User: The target is a calcineurin-like phosphoesterase domain-containing protein from Methanobacterium.

Target sequence: MKTVVFSDLHANKQSLQDIKATLKNADLSIFCGDILGYGEDLEECIDFIFQHVDLAVLGNHDRMSITQENLDNQHPAVRDSIEYTRERLSNEQILSIGSLKPEIYFENMYVTHSLGDDYLRSKKDLIRLSDHTAANIKYIFFGHTHEKVFFEHNGKIIINPGSITKGRNGFKRGYVQINNGEIKFIDLEDVL

Starting minibinder: MKIDVEIIPFKYGKHDVNIILYKFLNGKYSIGIYLPEKRIFSMKDGIKSLEEIEKYIEEFLKKQ

Structure prediction before any mutation:
């Protein structure tokens, strides 16, 4: 069984070039949230995720883009990006994004963007995430930080694939492949 | 895409409304209300009953 996991697309259509062939050959594809935010390729990224991905969760930029929640506490770059997106989404696109759940349980897998809007980075954070999930869960996939994570706790494997578009804090952009239980992190070079 | 939500269109007074019902394995609900005429989407977590859903819908629509 070949599973592909990626996250934090952020409306950058160039990043789709790097994952499309891999998704075509996957038995299961997982997207850990943030179709939208920062980028301006709204239709292309929404259409791609809904056409080519099996499991997708709602990210914080996705939620902020379709709601009217207050943005005063957001960094100016985030606020400006969300305002751009709110003004340009169609009714159909808002409803499509709104159909995504904040979290998914599927077989022995749990998928979320994060716990609320928290940046989960420390060992303590990852243990908290692990303890949040049901006992039958083996794999926990999350996003949000744009930082690759591989962490094992109490027989569970916690994975953050990083961002398909832009890594942070020294991490390259990329995604994860899981082939018959073998986990491989794929690093991609910046696209500038 | 594997979509596992219920989308319920209906008319409330003059409003065409879409209700999105998210049911989680732990018995909790989340609800979305989309008002396409005004392009307003509202979400509420932690709903425990259908009566709470009805109250939330009524309260949201009164503000519109």
């Amino acid at each position: 069984m070949k599973t592909v996991v990626f996250s934090d697309l952020h409306a950058n259509k160039q990043s789709l070039q790097d994952i499309k062939a891999t998704l075509k050959n996957a038995d299961l594809s997982i997207f850990c949230g943030d179709i939208l935010g920062y980028g301006e390729d709204l239709e292309e990224c929404i259409d791609f995720i809904f056409q080519h991905v099996d499991l997708a969760v709602l990210g914080n930029h996705d939620r902020m883009s379709i709601t009217q929640e207050n943005l005063d506490n957001q960094h100016p770059a985030v606020r400006d990006s969300i305002e751009y997106t709110r003004e340009r989404l169609s009714n159909e696109q808002i409803l499509s994004i709104g159909s995504l759940k904040p979290e998914i349980y599927f077989e022995n897998m749990y998928v979320t963007h994060s716990l609320g809007d928290d940046y989960l980075r420390s060992k303590k954070d990852l243990i908290r995430l692990s303890d949040h999930t049901a006992a039958n869960i083996k794999y926990i996939f999350f996003g949000h930080t744009h930082e690759k994570v591989f962490f094992e706790h109490n027989g569970k494997i916690i994975i953050n694939p990083g961002s398909i578009t832009k890594g942070r804090n020294g991490f390259k952009r990329g995604y994860v492949q899981i082939n018959n239980g073998e986990i491989k992190f794929i690093d991609l070079e910046d696209v500038l | 895409m594997k979509i596992d939500v219920e989308i319920i269109p209906f008319k409330y007074g003059k409003h065409d409304v879409n209700i999105i019902l998210y049911k989680f394995l732990n018995g909790k609900y989340s609800i979305g209300i989309y008002l396409p005429e005004k392009r307003i989407f509202s979400m509420k977590d932690g709903i425990k009953s259908l009566e709470e859903i009805e109250k939330y819908i009524e309260e949201f629509l009164k503000k519109q």

Expert: All structures and binding outcomes here are computed, not measured.

User: Hypothetically, would I20L make this binder worse at binding the target or better?

Expert: Better, in the predictions. The starting design has no reliable docked position, whereas Leu20, on the binder's second strand, settles against Leu95 and Gly98 of a target helix. Branching farther from the backbone may help leucine fit there. This variant becomes the running best.

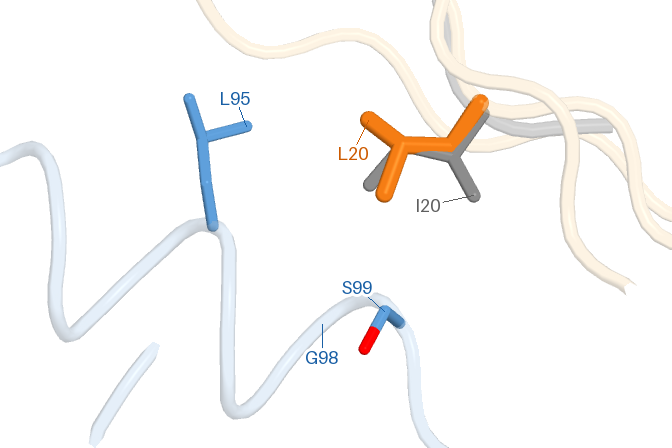
I20L near target Leu95, Gly98 and Ser99, with the old side chain gray, the new one orange and target residues blue. Each close-up shows one of several predicted models, with close polar atoms joined by dashes; the text counts only contacts that most of the models share.

User: Does F41Y favour binding or disfavour it?

Expert: It is predicted to disfavour it. Phe41, on the binder's fourth strand, rests on target Ile66 and Gly98, and with tyrosine the docking becomes uncertain. The added hydroxyl probably suits this nonpolar patch poorly. Phe41 stays.

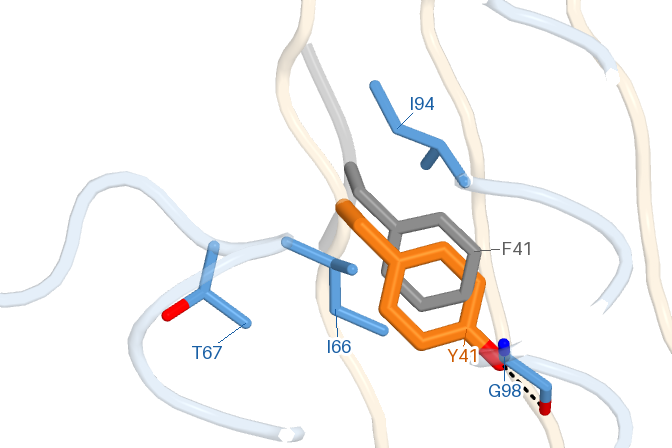
F41Y near target Ile66, Thr67, Ile94 and Gly98.

User: Report the expected binding outcome of I3Y relative to the running best.

Expert: Likely much impaired. Ile3, in the binder's N-terminal loop, only grazes target Phe50, Ser99 and Leu100, yet tyrosine leaves no dependable binding arrangement. The ring may be too bulky, so Ile3 remains.

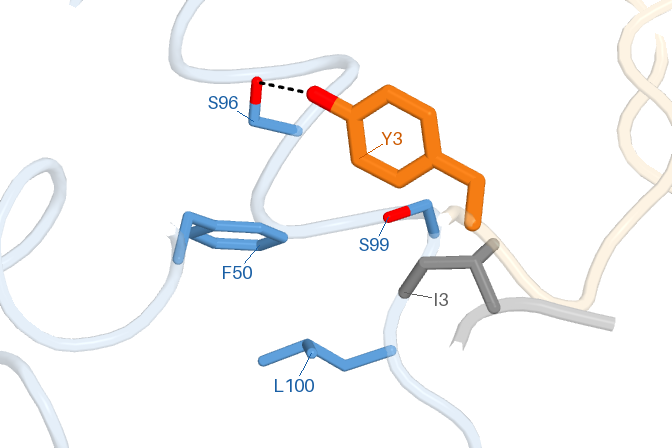
I3Y near target Phe50, Ser96, Ser99 and Leu100.

User: Tell me what K2S does to affinity for the target.

Expert: It sharply lowers predicted affinity. The binder's Lys2 forms a backbone-to-backbone hydrogen bond with target Asp54 and lies against target Leu55 and Phe106. With serine, the model cannot place the binder reliably, suggesting that lysine's long hydrocarbon stem matters. Lys2 is kept.

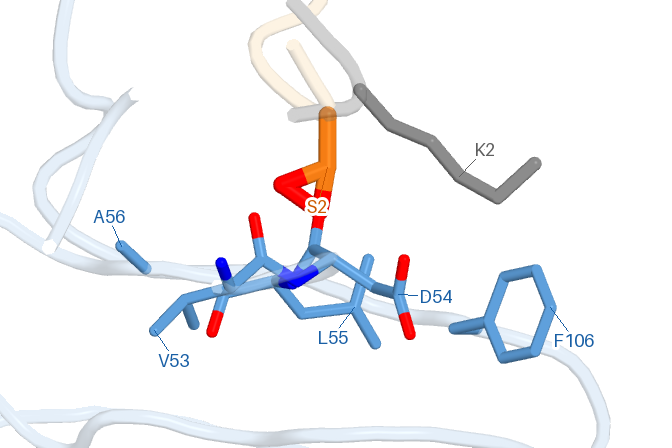
K2S near target Val53, Asp54, Leu55, Ala56 and Phe106.

User: Is Y34M something I'd regret ordering, binding-wise?

Expert: Probably; predicted binding gets far worse. Tyr34, on the binder's third strand, hydrogen-bonds to target Asn91 and covers target Asn91, Ile94 and Leu95. Methionine yields no convincing docking, perhaps because a flexible chain cannot replace a flat ring against this helix. The mutation is dropped.

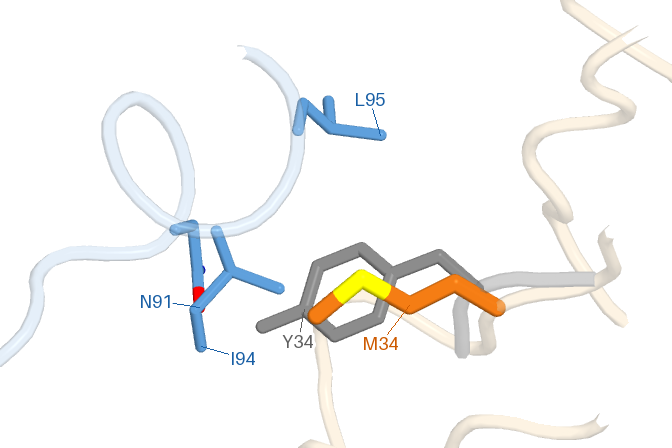
Y34M near target Asn91, Ile94 and Leu95, with the variant overlaid on the earlier design's pose.

User: Does F24E/Y34F weaken the interaction between the binder and the target?

Expert: No, the modelled interaction tightens, and both mutations join the running best. Phe34 loses the hydrogen bond to target Asn91 but keeps the ring's packing. On the second strand, Phe24 lay against target Lys101 and Glu103, while Glu24 finds no lasting partner. Binder Leu20 also gains contact with target Ser99, though binder Val5 and Tyr22 each lose an interaction. Neither mutation can be credited alone.

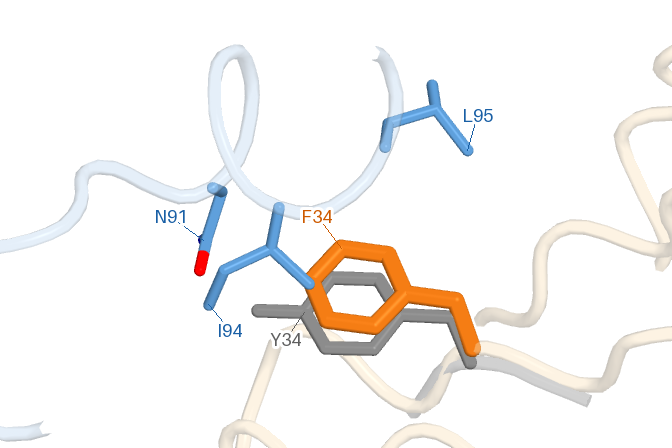
Y34F near target Asn91, Ile94 and Leu95.

User: On this new background, would I3Y make binding worse or better?

Expert: Much worse, as modelled. Tyr3 trades isoleucine's light contacts for packing against target Leu100, Lys101 and Ile104. However, binder Met1 leaves target Val53, and binder Asp4 loses its salt bridge to target Lys101. Accommodating the ring seems to disturb its neighbours, so Ile3 stays.

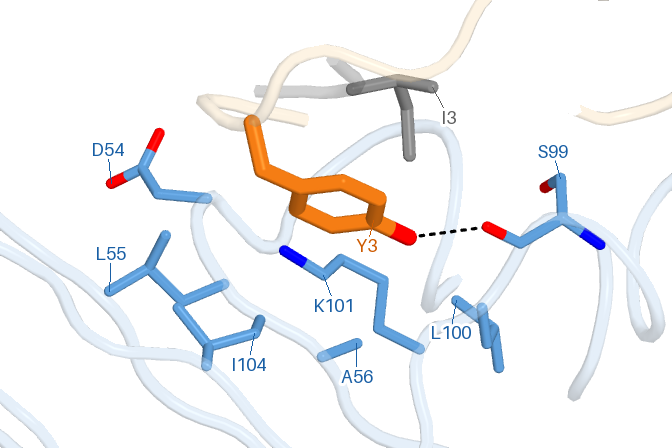
I3Y near target Asp54, Leu55, Ala56, Ser99, Leu100, Lys101 and Ile104, with the old binder overlaid on the new pose.

User: Does P36Y favour binding or disfavour it?

Expert: The prediction strongly disfavours it. Pro36, in the loop after the binder's third strand, just brushes target Asn91, and tyrosine leaves the binder's placement unresolved. Proline's rigidity may shape the loop, or the ring may lack room. Pro36 is retained.

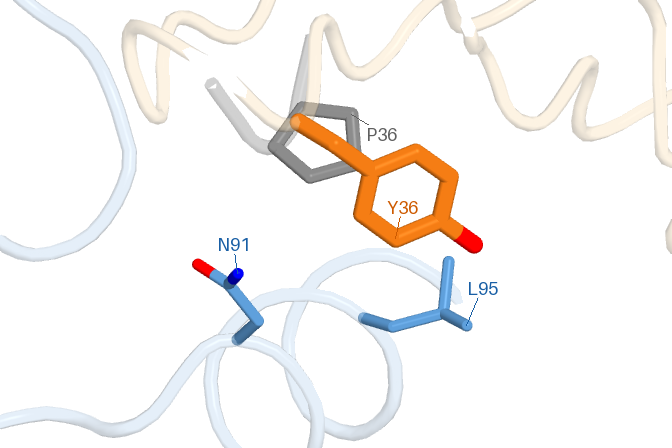
P36Y near target Asn91 and Leu95, with the variant overlaid on the earlier design's pose.

User: What is the expected outcome of Y22R relative to the running best?

Expert: Likely impaired. Tyr22, on the binder's second strand, leans on target Lys101. Arginine keeps that contact and hydrogen-bonds to target Ser99's backbone, but brings positive charge near the lysine. Binder Glu24 gains a salt bridge to that lysine while binder Asp4 loses one, and binder Lys2 loses its backbone bond to target Asp54. Tyr22 stays.

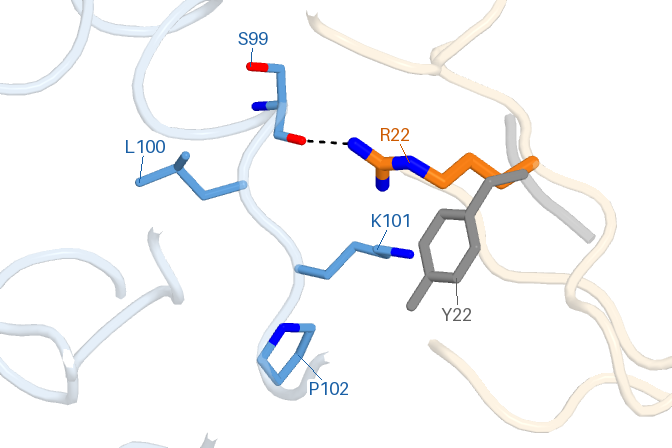
Y22R near target Ser99, Leu100, Lys101 and Pro102.

User: Tell me what N18Y does to affinity.

Expert: It raises predicted affinity and is carried forward. Both asparagine and tyrosine at this second-strand position touch target Leu95, but the ring plausibly offers leucine a broader nonpolar surface. Binder Met1 also picks up contact with target Leu55.

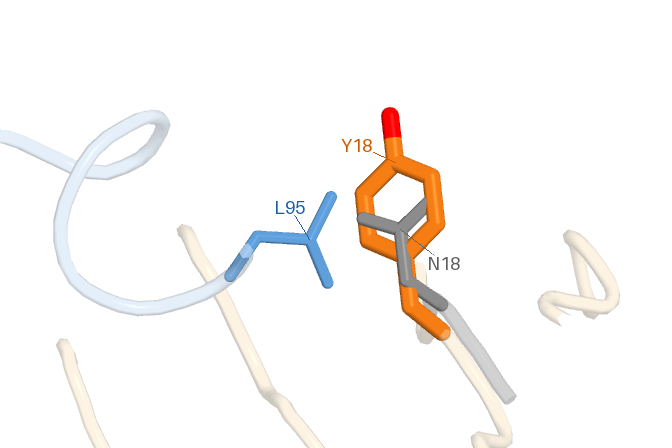
N18Y near target Leu95.

User: With Tyr18 in place, would I regret ordering Y22R?

Expert: Probably; modelled binding gets worse, so it is not adopted. Arg22 again reaches target Ser99's backbone and touches target Lys101. Binder Lys2 slips off target Leu55 and Phe106, and binder Val5 off target Lys101. In both backgrounds, replacing the neutral ring appears to unsettle the binder's N-terminal loop.

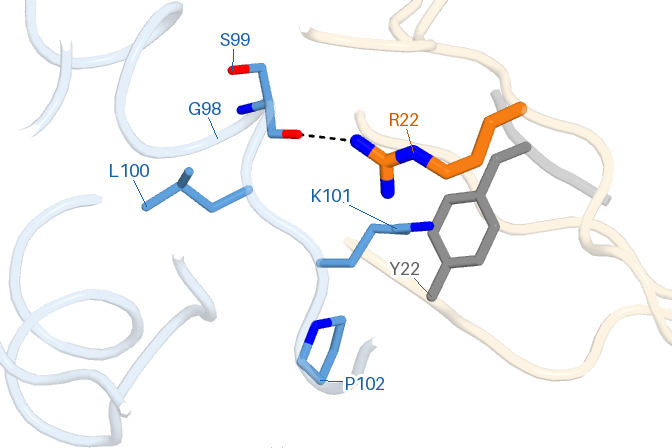
Y22R near target Gly98, Ser99, Leu100, Lys101 and Pro102.

User: Does I3Y weaken the interaction now?

Expert: Yes, it greatly weakens the predicted interaction and is set aside. Tyr3 hydrogen-bonds to target Ala56's backbone and presses against target Lys101 and Ile104. Despite some new contacts nearby, binder Asp4 and Val5 both lose target Lys101, and binder Lys2 loses target Leu55. Extra contacts for one residue apparently cost its neighbours too much.

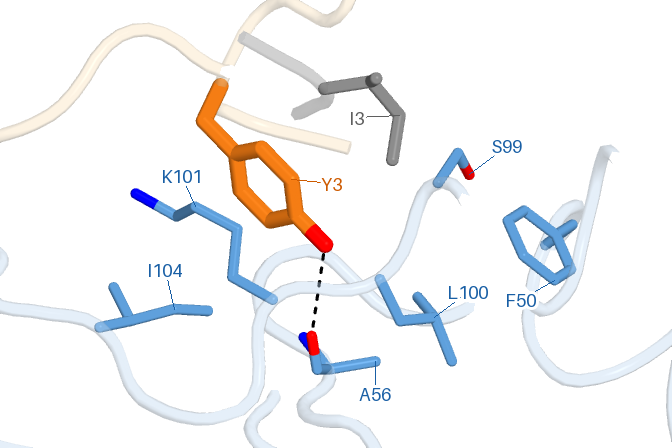
I3Y near target Phe50, Ala56, Ser99, Leu100, Lys101 and Ile104.

User: Hypothetically, would I3R make binding worse or better?

Expert: Worse, by prediction. Where isoleucine made only glancing contacts, Arg3 touches and hydrogen-bonds to target Ser99, but binder Met1 loses target Val53. Together with tyrosine, this suggests that the position tolerates larger, more polar side chains poorly. Ile3 remains.

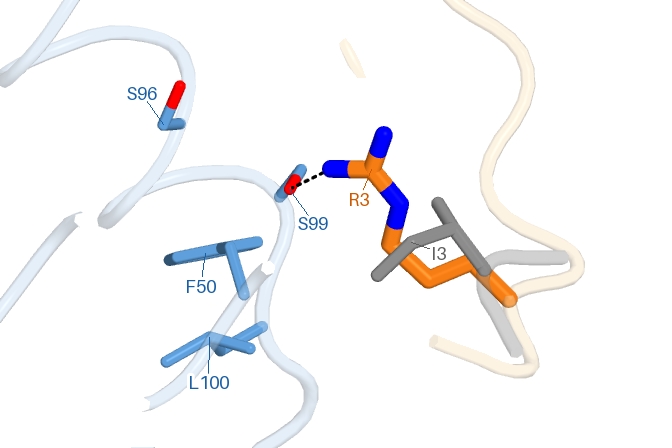
I3R near target Phe50, Ser96, Ser99 and Leu100.

User: Does L20W favour binding or disfavour it?

Expert: It heavily disfavours computed binding. The binder's Leu20 nestles against target Leu95, Gly98 and Ser99, while tryptophan gives no trustworthy docking. Isoleucine gave none either, so this site seems selective for shape as well as hydrophobicity. Leu20 is kept.

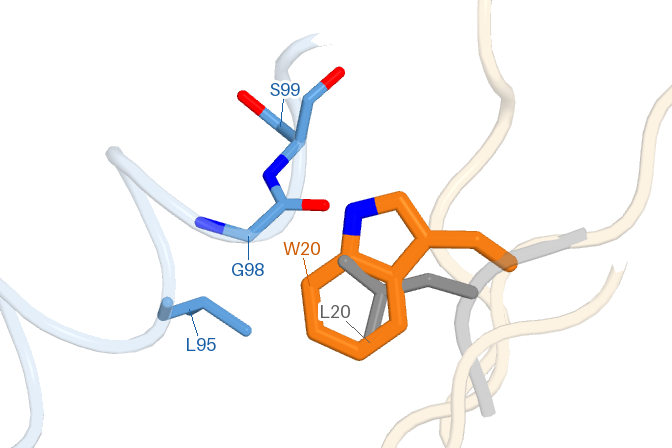
L20W near target Leu95, Gly98 and Ser99.

User: Report the expected outcome of H15L relative to the running best.

Expert: Likely improved, making this the new running best. Neither side chain at this second-strand position touches the target consistently, so direct contacts don't explain the gain. Elsewhere, binder Pro36 meets target Asn91, binder Arg39 hydrogen-bonds to that asparagine, and binder Phe41 gains a backbone hydrogen bond with target Gln68. The effect may be indirect.

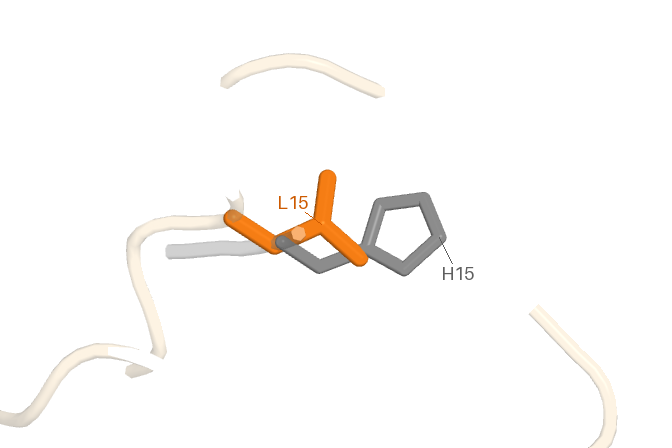
H15L, with no target residue close enough to be drawn.

User: What does I40Q do to affinity?

Expert: It lowers predicted affinity, so Ile40 stays. This fourth-strand isoleucine skims target Gln68, whereas glutamine makes no persistent contact, and neighbouring binder Phe41 loses its backbone bond with target Gln68. Isoleucine's preference for strands may help keep that backbone aligned.

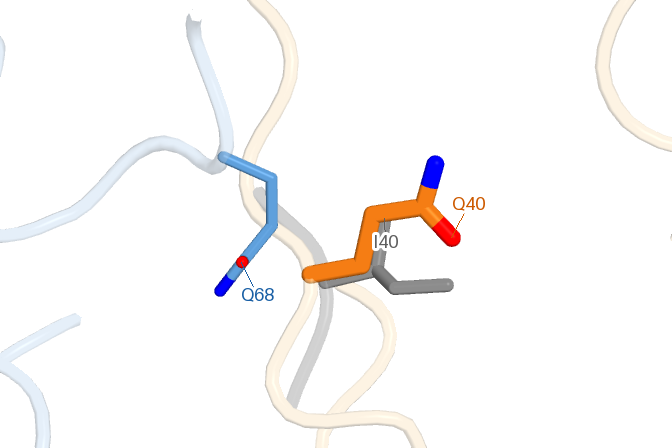
I40Q near target Gln68.

User: Which design is best overall?

Expert: The one carrying H15L/N18Y/I20L/F24E/Y34F, which is predicted to bind far better than the start, with a confidently modelled interface.

Its sequence: MKIDVEIIPFKYGKLDVYILLYKELNGKYSIGIFLPEKRIFSMKDGIKSLEEIEKYIEEFLKKQ

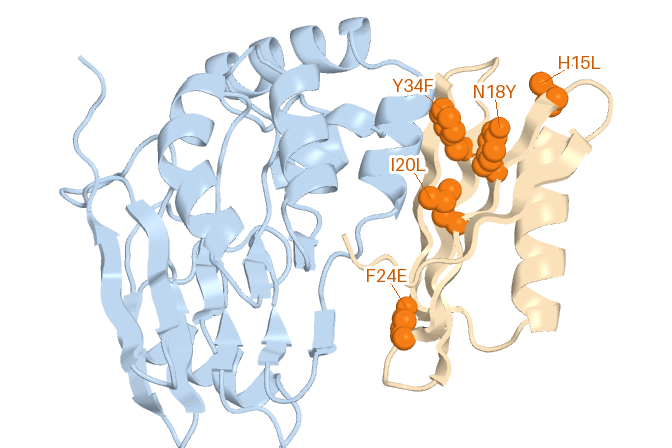
The whole final complex, with the target pale blue, the binder pale orange and side chains that differ from the start as orange spheres.

User: What does this target want from a binder?

Expert: The predictions favour nonpolar packing along the target helix spanning Asn91 to Ser99. The binder supplies leucine at 20 and aromatic rings at 18, 34 and 41, with phenylalanine preferred over tyrosine at 41. Nearby, binder Arg39 hydrogen-bonds to target Asn91 and the backbones of target Arg86 and Leu89, while binder Arg39 and Phe41 form backbone bonds with target Gln68.

At the other end, binder Met1 lies against target Ile49, Phe50, Val53 and Ala56, and binder Lys2 pairs its backbone with target Asp54 while its long side chain seems needed for packing. Target Lys101 takes a salt bridge from binder Asp4 and packing from binder Val5 and Tyr22.

The predictions also favour binder Ile3, Leu15, Pro36 and Ile40, despite little or no direct contact. They argue against oversized residues at binder positions 3, 20 and 36, serine at 2, arginine at 22, methionine at 34 and glutamine at 40.